The target is a DUF3558 domain-containing protein from Nocardia. Its binding site spans strands bearing I74, D87, M89, V104, V122 and Y133, and loops that include R61 to F72, S124 to L130 and R150 to H153.

Target sequence: MRIVRAVMSAAAVLAVTAGCGGTEAGTATPTTQAMDNLLNPCTDVPDEWLVETGLDPASERNTVNPTEVSSFRICGWNAVDLPYMVDLMSSSKTLEETRKSTTVIVLGEATIGDRPTLLTRVKSDATDQLTCYLTFPAQQGSFTVSVGWRASHPITADRCELAVKHATDLEQHLPE

Starting minibinder, 78 residues: MEKISEKLRKVRKEIKKTSAKDVKSLAIIKTDDGKYVLIIKLGKKIKEFEVDEKDIKEIMQLLPHKFPEQAGGSFIIH

A model of the two together, with the target as the first chain:
């Protein structure tokens, strides 16, 4: 109990100590610090968290290089039991920036753990055949859990309900 | 006389010549400066195409048709 509590407190302190090198003179400059501070879903999500929520770690896909194109780090995995894909998106963009986006339609709101969430689809998915996105806030900005069906198979479950399920399972492990 | 933008023409050409088996992942991203970029990951090679917002609907229809196993998750974005 005491070691576990100290480790949890030290984990928060360790996150603070990881930033200490950026403030000292003559130390390496934090030139990509905004991107370096984002959780990297491909490296920072253990296989155990993926298995717990029904995803296949061996199917891992790293799509985006955030240093070249955006403030996102994106990793994706195949669901074990149904023909859909789950992405975890780690971003410096806030929940309110998502709400104000001109490229999305808000489908609804929910709460997962203590975090408010937005359910969205992209406007360009005019027939609602692609992806449901669930975004929730973090100190870094936000996380998004998305569910997208493989186009080779008919959709047989509610993609937004699945996004809520996966986000509920993952949120407890993700940084505040 | 309707013109296809040069950006869309380049994307259509790349999609046509790309084999589905070579595609690792796909995404359309809105960058911090407000541009839209199609990203195609081909093994270690990454190809990026700036696209106009008006053309995203067509691209999102083309990608699942040509790449039905790869185009399920990473359609974007802000």
């Amino acid at each position: 109990m005491r070691i576990v509590r100290a480790v949890m407190s030290a984990a928060a302190v360790l996150a603070v100590t990881a930033g200490c090198g950026g403030t000292e003179a003559g130390t390496a400059t934090p030139t990509t610090q905004a991107m370096d501070n984002l959780l990297n879903p491909c490296t920072d999500v253990p296989d155990e968290w993926l298995v717990e929520t029904g995803l296949d770690p061996a199917s891992e896909r790293n799509t985006v290089n955030p240093t070249e194109v955006s403030s996102f780090r994106i990793c994706g995995w195949n669901a074990v039991d149904l023909p859909y894909m789950v992405d975890l998106m780690s971003s410096s963009k806030t929940l309110e920036e998502t709400r104000k986006s001109t490229t999305v339609i808000v489908l609804g709101e929910a709460t997962i753990g203590d975090r408010p969430t937005l359910l969205t689809r992209v406007k360009s998915d005019a027939t609602d055949q692609l992806t449901c996105y669930l975004t929730f806030p973090a100190q870094q900005g936000s996380f998004t859990v998305s569910v997208g069906w493989r186009a080779s198979h008919p959709i047989t479950a509610d993609r937004c309900e699945l996004a809520v399920k996966h986000a509920t399972d993952l949120e407890q492990h993700l940084p505040e | 006389m309707e013109k296809i933008s040069e950006k869309l023409r380049k994307v259509r050409k790349e999609i046509k010549k790309t084999s589905a088996k070579d595609v690792k992942s796909l995404a359309i991203i809105k960058t911090d400066d407000g541009k839209y970029v199609l990203i195609i990951k081909l093994g270690k090679k990454i190809k990026e195409f700036e696209v106009d917002e008006k053309d995203i609907k067509e691209i999102m229809q083309l990608l699942p048709h040509k790449f039905p196993e790869q185009a399920g998750g990473s359609f974007i974005i802000h």

All structures and outcomes here are computed, not measured: each edit's effect is inferred from a predicted interface. Every mutant is built on and compared with the template, the best design so far. From here on, target residues are marked "target", and all others belong to the binder.

## Mutant 1

Q: What do I29V, P68R and F75Y do? I29 grazes target S70 and I74, loop residue P68 rests on target A151 and S152, and F75 packs against target L130. P68 and F75 also make backbone hydrogen bonds.

A: Predicted affinity decreases sharply, and the starting design remains the template. The mutant cannot be placed reliably on the target, so no contacts explain the result.

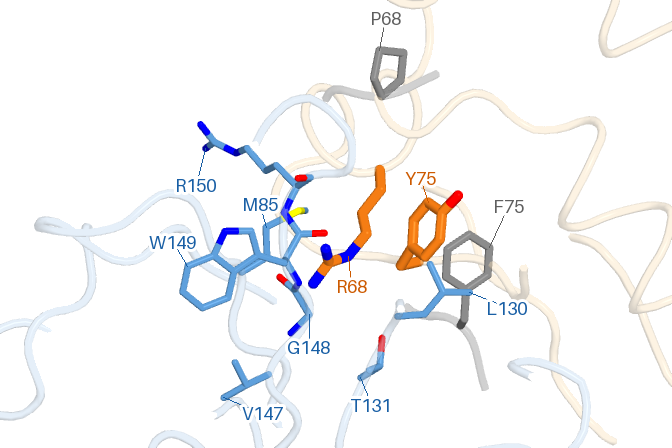
P68R and F75Y, overlaid on the earlier pose near target L130 and R150, with old side chains gray, new ones orange and target residues blue. Each close-up shows one of several predicted models, with close polar atoms joined by dashes; the description keeps to bonds found in a majority of the models.

## Mutant 2

Q: K41 hydrogen-bonds to the backbone of target N62, while L26 and I39 brush target T63 and E53 brushes target T103. What follows from L26I, I39R, K41A and E53A?

A: The mutant is predicted to bind worse and is dropped. Of the four, only R39 keeps even light contact. The binder shifts, losing the bond from D32 to target S71. Removing the lysine's hydrogen bond may contribute.

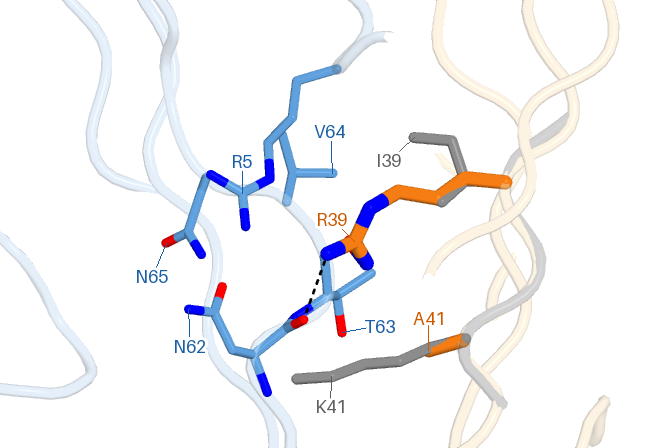
I39R and K41A near target N62, T63 and V64, with the old binder overlaid on the new pose.

## Mutant 3

Q: How do L26S, I29V and I77L fare? Strand residues L26 and I29 meet the target only lightly, and I77, near the C-terminus, lies against target F72.

A: Predicted affinity is lower, so the template stays. L77 engages target T103, but S26 and V29 have no stable contact, and F75 leaves target L130. Shrinking two hydrophobic strand residues may loosen the binder's fold.

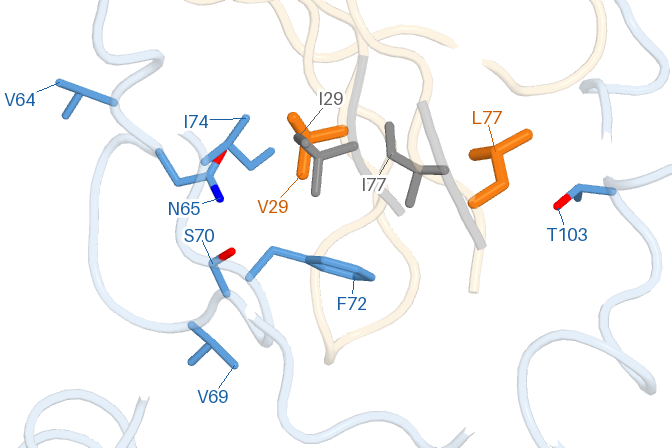
I77L and I29V with target S70, F72, I74 and T103.

## Mutant 4

Q: T31 skims target V69, loop residue G72 sits close to target M85 and G148, and the I76 backbone bonds to target Y133. What happens with T31L, G72Y and I76M?

A: The set is predicted to be deleterious and is not kept. Y72 hydrogen-bonds to target N78 and R150, and M76 reaches target V122, but M60 and P68 lose packing. The new contacts may come at the expense of existing ones.

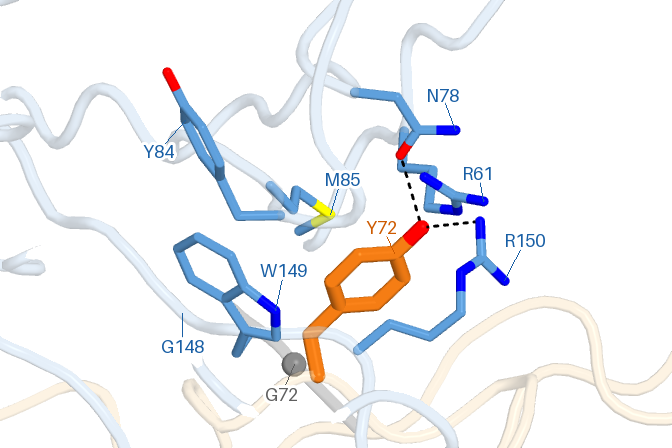
G72Y among target N78, Y84, M85 and R150.

## Mutant 5

Q: What is the effect of P64W and H78N? Helix residue P64 grazes target L130 and A151, and terminal H78 leans on target F72.

A: Predicted affinity decreases, and neither edit is retained. W64 packs against target L130 and A151, but N78 only brushes target F72. Losing the terminal ring is a plausible cost, though the bulky tryptophan could also be responsible.

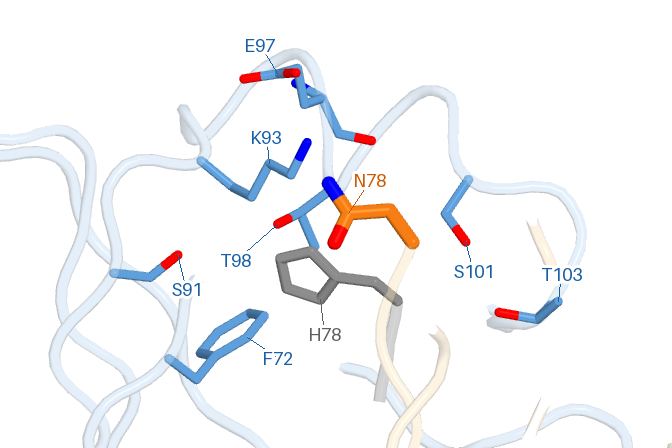
H78N beside target F72, K93 and T103.

## Mutant 6

Q: I77 and H78 both rest on target F72. What do I77L and H78F do?

A: This mutant is predicted to bind better and becomes the template. L77 packs against target V122 and bonds through its backbone to target T103, while F78 contacts target F72 and V104. A nonpolar ring probably suits this hydrophobic patch better than histidine does. I77L also appears in mutant 3, so an edit cannot be judged from one combination.

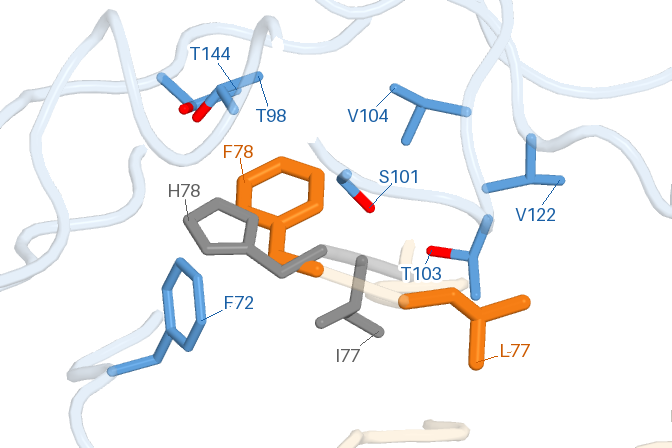
H78F and I77L with target F72, T103, V104 and V122.

## Mutant 7

Q: Neither E2 nor K45 has a lasting contact with the target. What comes of reversing their charges with E2K and K45E?

A: The pair is predicted to be neutral, and the template is unchanged. Both new residues stay off the interface and the net charge is the same, which likely explains the result.

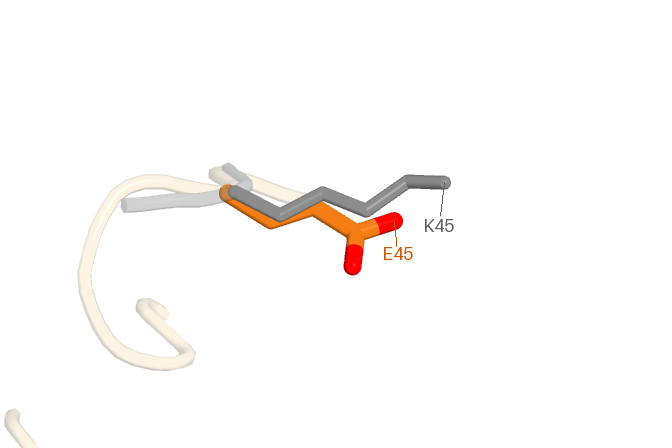
K45E, with no target residue near enough to draw.

## Mutant 8

Q: How do E53I, K57M and F75L fare? E53 and K57 skim target T103 and S124, respectively. F75 lies against target L130, with its backbone bonded to target Y133.

A: Predicted affinity is lower, and the edits are discarded. M57 gains packing with target S124, but I53 has no stable contact and L75 only grazes target Y133. Leucine may be too small to seat this strand as phenylalanine does.

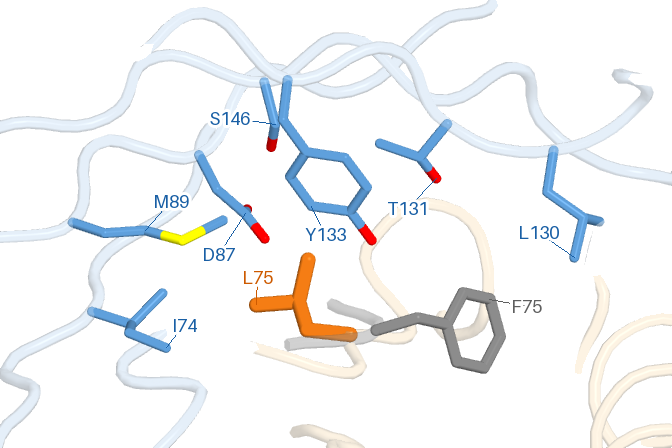
F75L near target L130, T131 and Y133.

## Mutant 9

Q: K41 bonds to the backbone of target N62, and F78 covers target F72 and V104. What happens with K41I and F78A?

A: The mutant is predicted to bind worse, so the template stands. I41 trades the hydrogen bond for packing against target T63, and A78 hardly reaches target F72. Uncovering the hydrophobic patch is a likely cost, although the two edits are not tested apart.

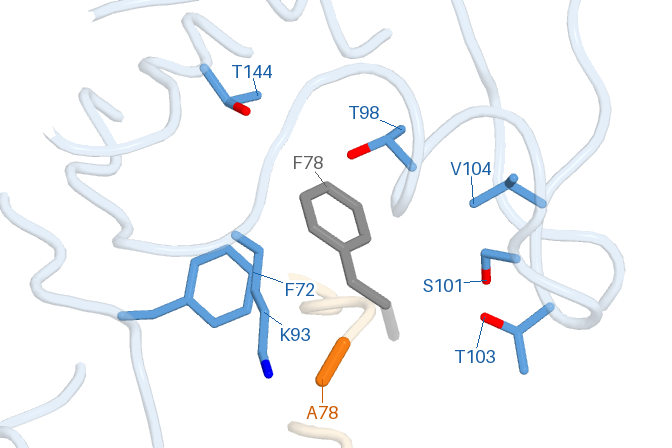
F78A facing target F72 and V104.

## Mutant 10

Q: What follows from S25D, E48K and K57E? S25 sits against target R61 and T63, E48 has no stable partner on the target, and K57 brushes target S124.

A: Predicted affinity increases, and all three edits join the template. D25 forms a salt bridge with target R61 and a hydrogen bond with target T63, K48 pairs with target E68, and E57 packs against target S124. Matching opposite charges at two points on the site probably helps.

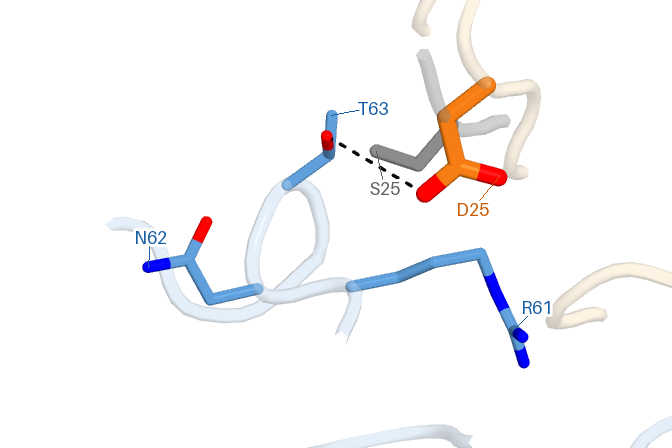
S25D beside target R61, N62 and T63.

## Mutant 11

Q: T31 grazes target E68 and V69, E69 hydrogen-bonds to target R150 and S152, and S74 bonds to target D87. What do T31D, E69F and S74T do?

A: They are predicted to be strongly deleterious and are dropped. F69 keeps the backbone bond to target R150 but only packs against target S152, while T74 bonds to target R61 and D87. These modest changes hardly explain so large a fall. Charge may matter, since one acid is removed beside target R150 and another arrives beside target E68.

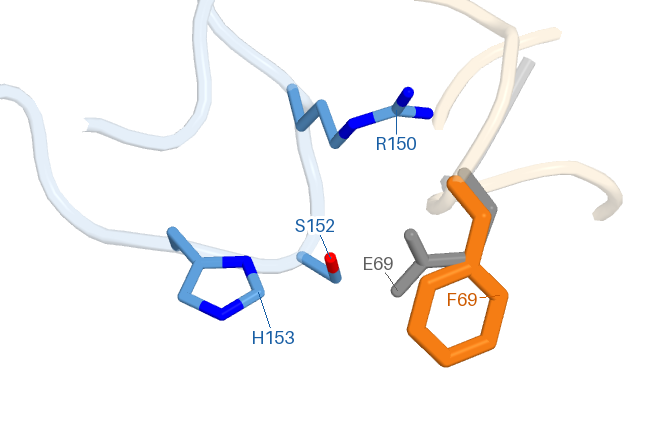
E69F with target R150, S152 and H153.

## Mutant 12

Q: What is the effect of I29F, K48R, A71V and G72S? I29 touches target V69, K48 pairs with target E68, A71 skims target L130, and G72 skims target M85, G148 and W149.

A: Predicted affinity decreases, leaving the template as it is. R48 keeps the salt bridge, F29 adds packing with target E68, and V71 gains a backbone bond to target A151. The contacts do not account for the loss; perhaps the loop needs glycine's flexibility at position 72.

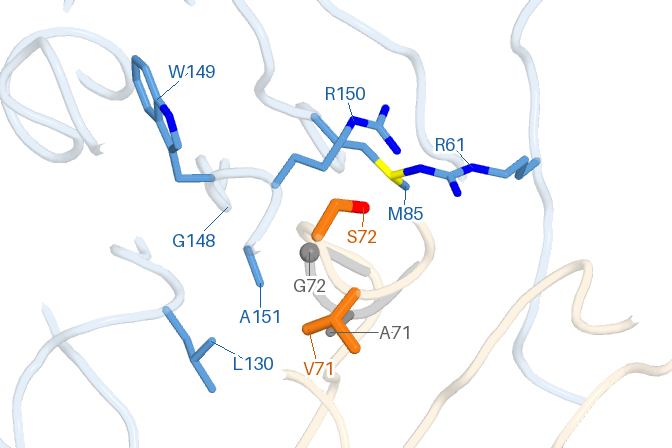
G72S and A71V near target M85, L130, G148 and A151.

## Mutant 13

Q: T31 lightly meets target E68 and V69, and helix residue M60 lies across target V122, S124 and L130. How do T31Y and M60T fare?

A: Predicted affinity is about the same, and the edits are not adopted. Y31 packs against target P66 and V69, while T60 covers less of the target but hydrogen-bonds to target S124. Gains and losses may cancel.

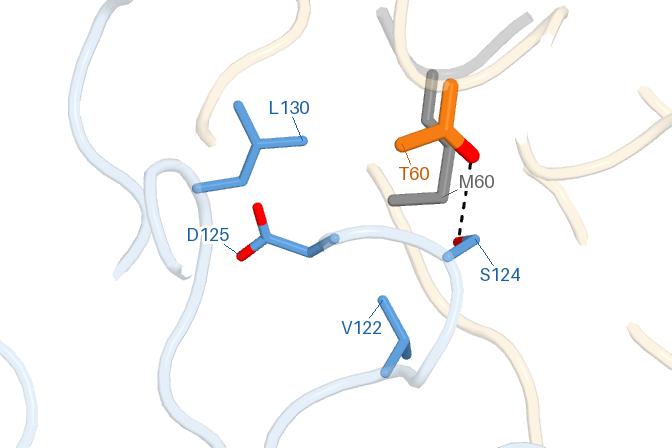
M60T with target V122, S124 and L130.

## Mutant 14

Q: What happens with K48Y and E69I? K48 forms a salt bridge with target E68, and E69 bonds to target R150 and S152.

A: The mutant is predicted to bind far worse and is set aside. Y48 merely brushes target V69, and I69 loses both hydrogen bonds. Each edit removes a charge from beside its opposite, which is the likely cause.

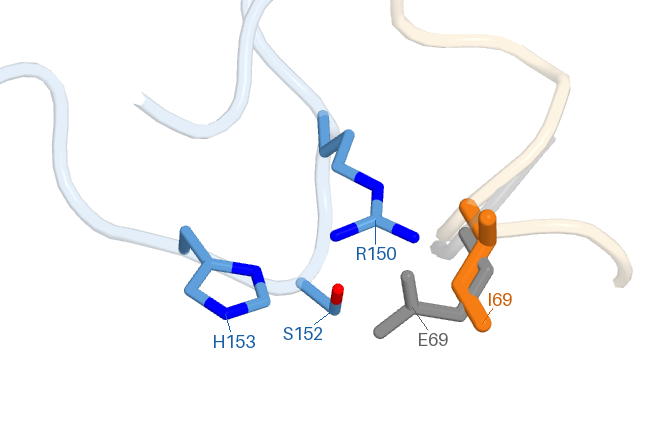
E69I beside target R150, S152 and H153.

## Mutant 15

Q: D32 hydrogen-bonds to target S70, I56 rests on target S124, Q70 grazes target M85 and R150, and F78 contacts target F72, M89, V104 and Y133. What follows from D32F, I56H, Q70L and F78L?

A: Predicted affinity is lower, so the template stays. F32 spreads over target V69, S70 and S71, but L78 loses target V104, H56 and L70 make little or no contact, and the K48 salt bridge breaks. These losses may outweigh the new packing.

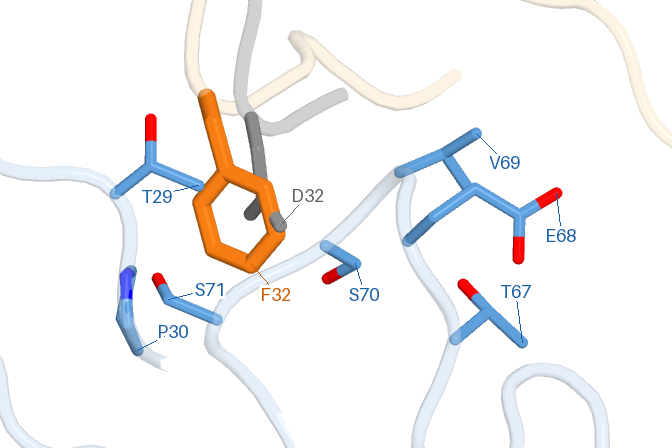
D32F near target P30, V69, S70 and S71.

## Mutant 16

Q: What does D32F do alongside P64V, Q70N and I76V? D32 bonds to target S70, P64 touches target L130, Q70 skims target M85 and R150, and I76 lies on target I74 and M89.

A: The combination is predicted to be beneficial and becomes the template. F32 packs against target M35, V69, S70 and S71, with a backbone bond to target V69. V76 adds target F72, while V64 and N70 change little, and the K48 salt bridge is again lost. Broader hydrophobic contact, this time with I56 and F78 intact, may explain the gain.

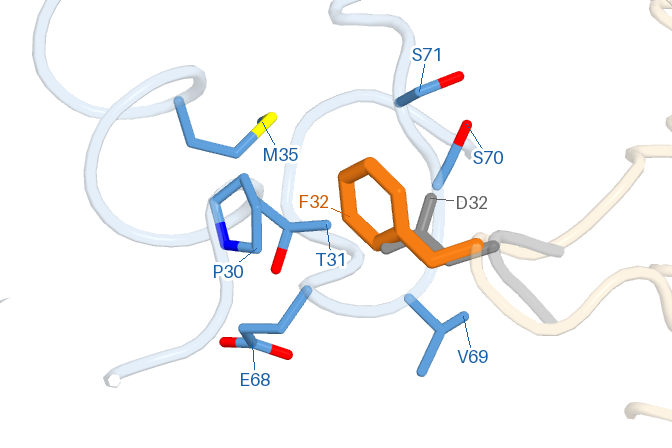
D32F with target M35, V69, S70 and S71.

## Mutant 17

Q: P68 makes backbone bonds with target A151 and S152, and E69 has a salt bridge to target R150 and a hydrogen bond to target S152. How do P68A and E69S fare?

A: Predicted affinity decreases greatly, and the template is retained. A68 still touches target A151 but loses the backbone bonds, and S69 only grazes its partners. Proline's rigidity probably shapes this loop, and serine lacks glutamate's reach and charge.

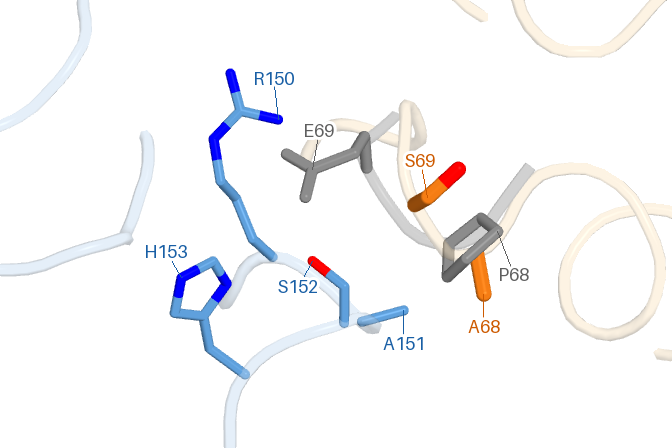
P68A and E69S facing target R150, A151 and S152.

## The final design

Mutant 16 is the best overall, with far higher predicted affinity than the start. It carries I77L and H78F from mutant 6, S25D, E48K and K57E from mutant 10, and its own D32F, P64V, Q70N and I76V.

Final sequence: MEKISEKLRKVRKEIKKTSAKDVKDLAIIKTFDGKYVLIIKLGKKIKKFEVDEKDIEEIMQLLVHKFPENAGGSFVLF

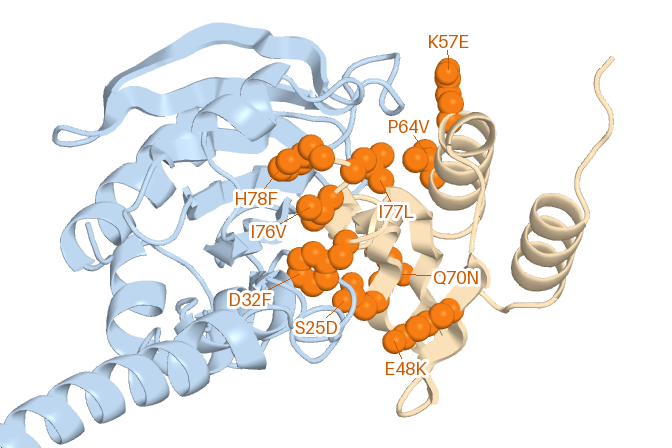
The final complex, with the target pale blue, the binder pale orange and side chains that differ from the start as orange spheres.

## What this target wants

Because the edits come in groups, preferences at single positions are inferences. The predictions most clearly favor a rigid P68 and an acidic E69 against target R150 to S152: every mutant that alters either is predicted to bind far worse.

They also favor a hydrophobic C-terminus, with F75 on target L130, V76 on target I74 and M89, L77 on target V122, and an aromatic F78 on target F72 and V104. Elsewhere, the favored design places an acid at position 25 beside target R61, a ring at 32 over target V69 to S71, and a small hydroxyl side chain at 74 beside target D87. The K48 salt bridge appears dispensable.

The predictions disfavor combinations that shrink F78, replace F75 or G72, or remove the lysine at 41. Extra contacts alone are a poor guide, since several mutants gain them and still have lower predicted affinity.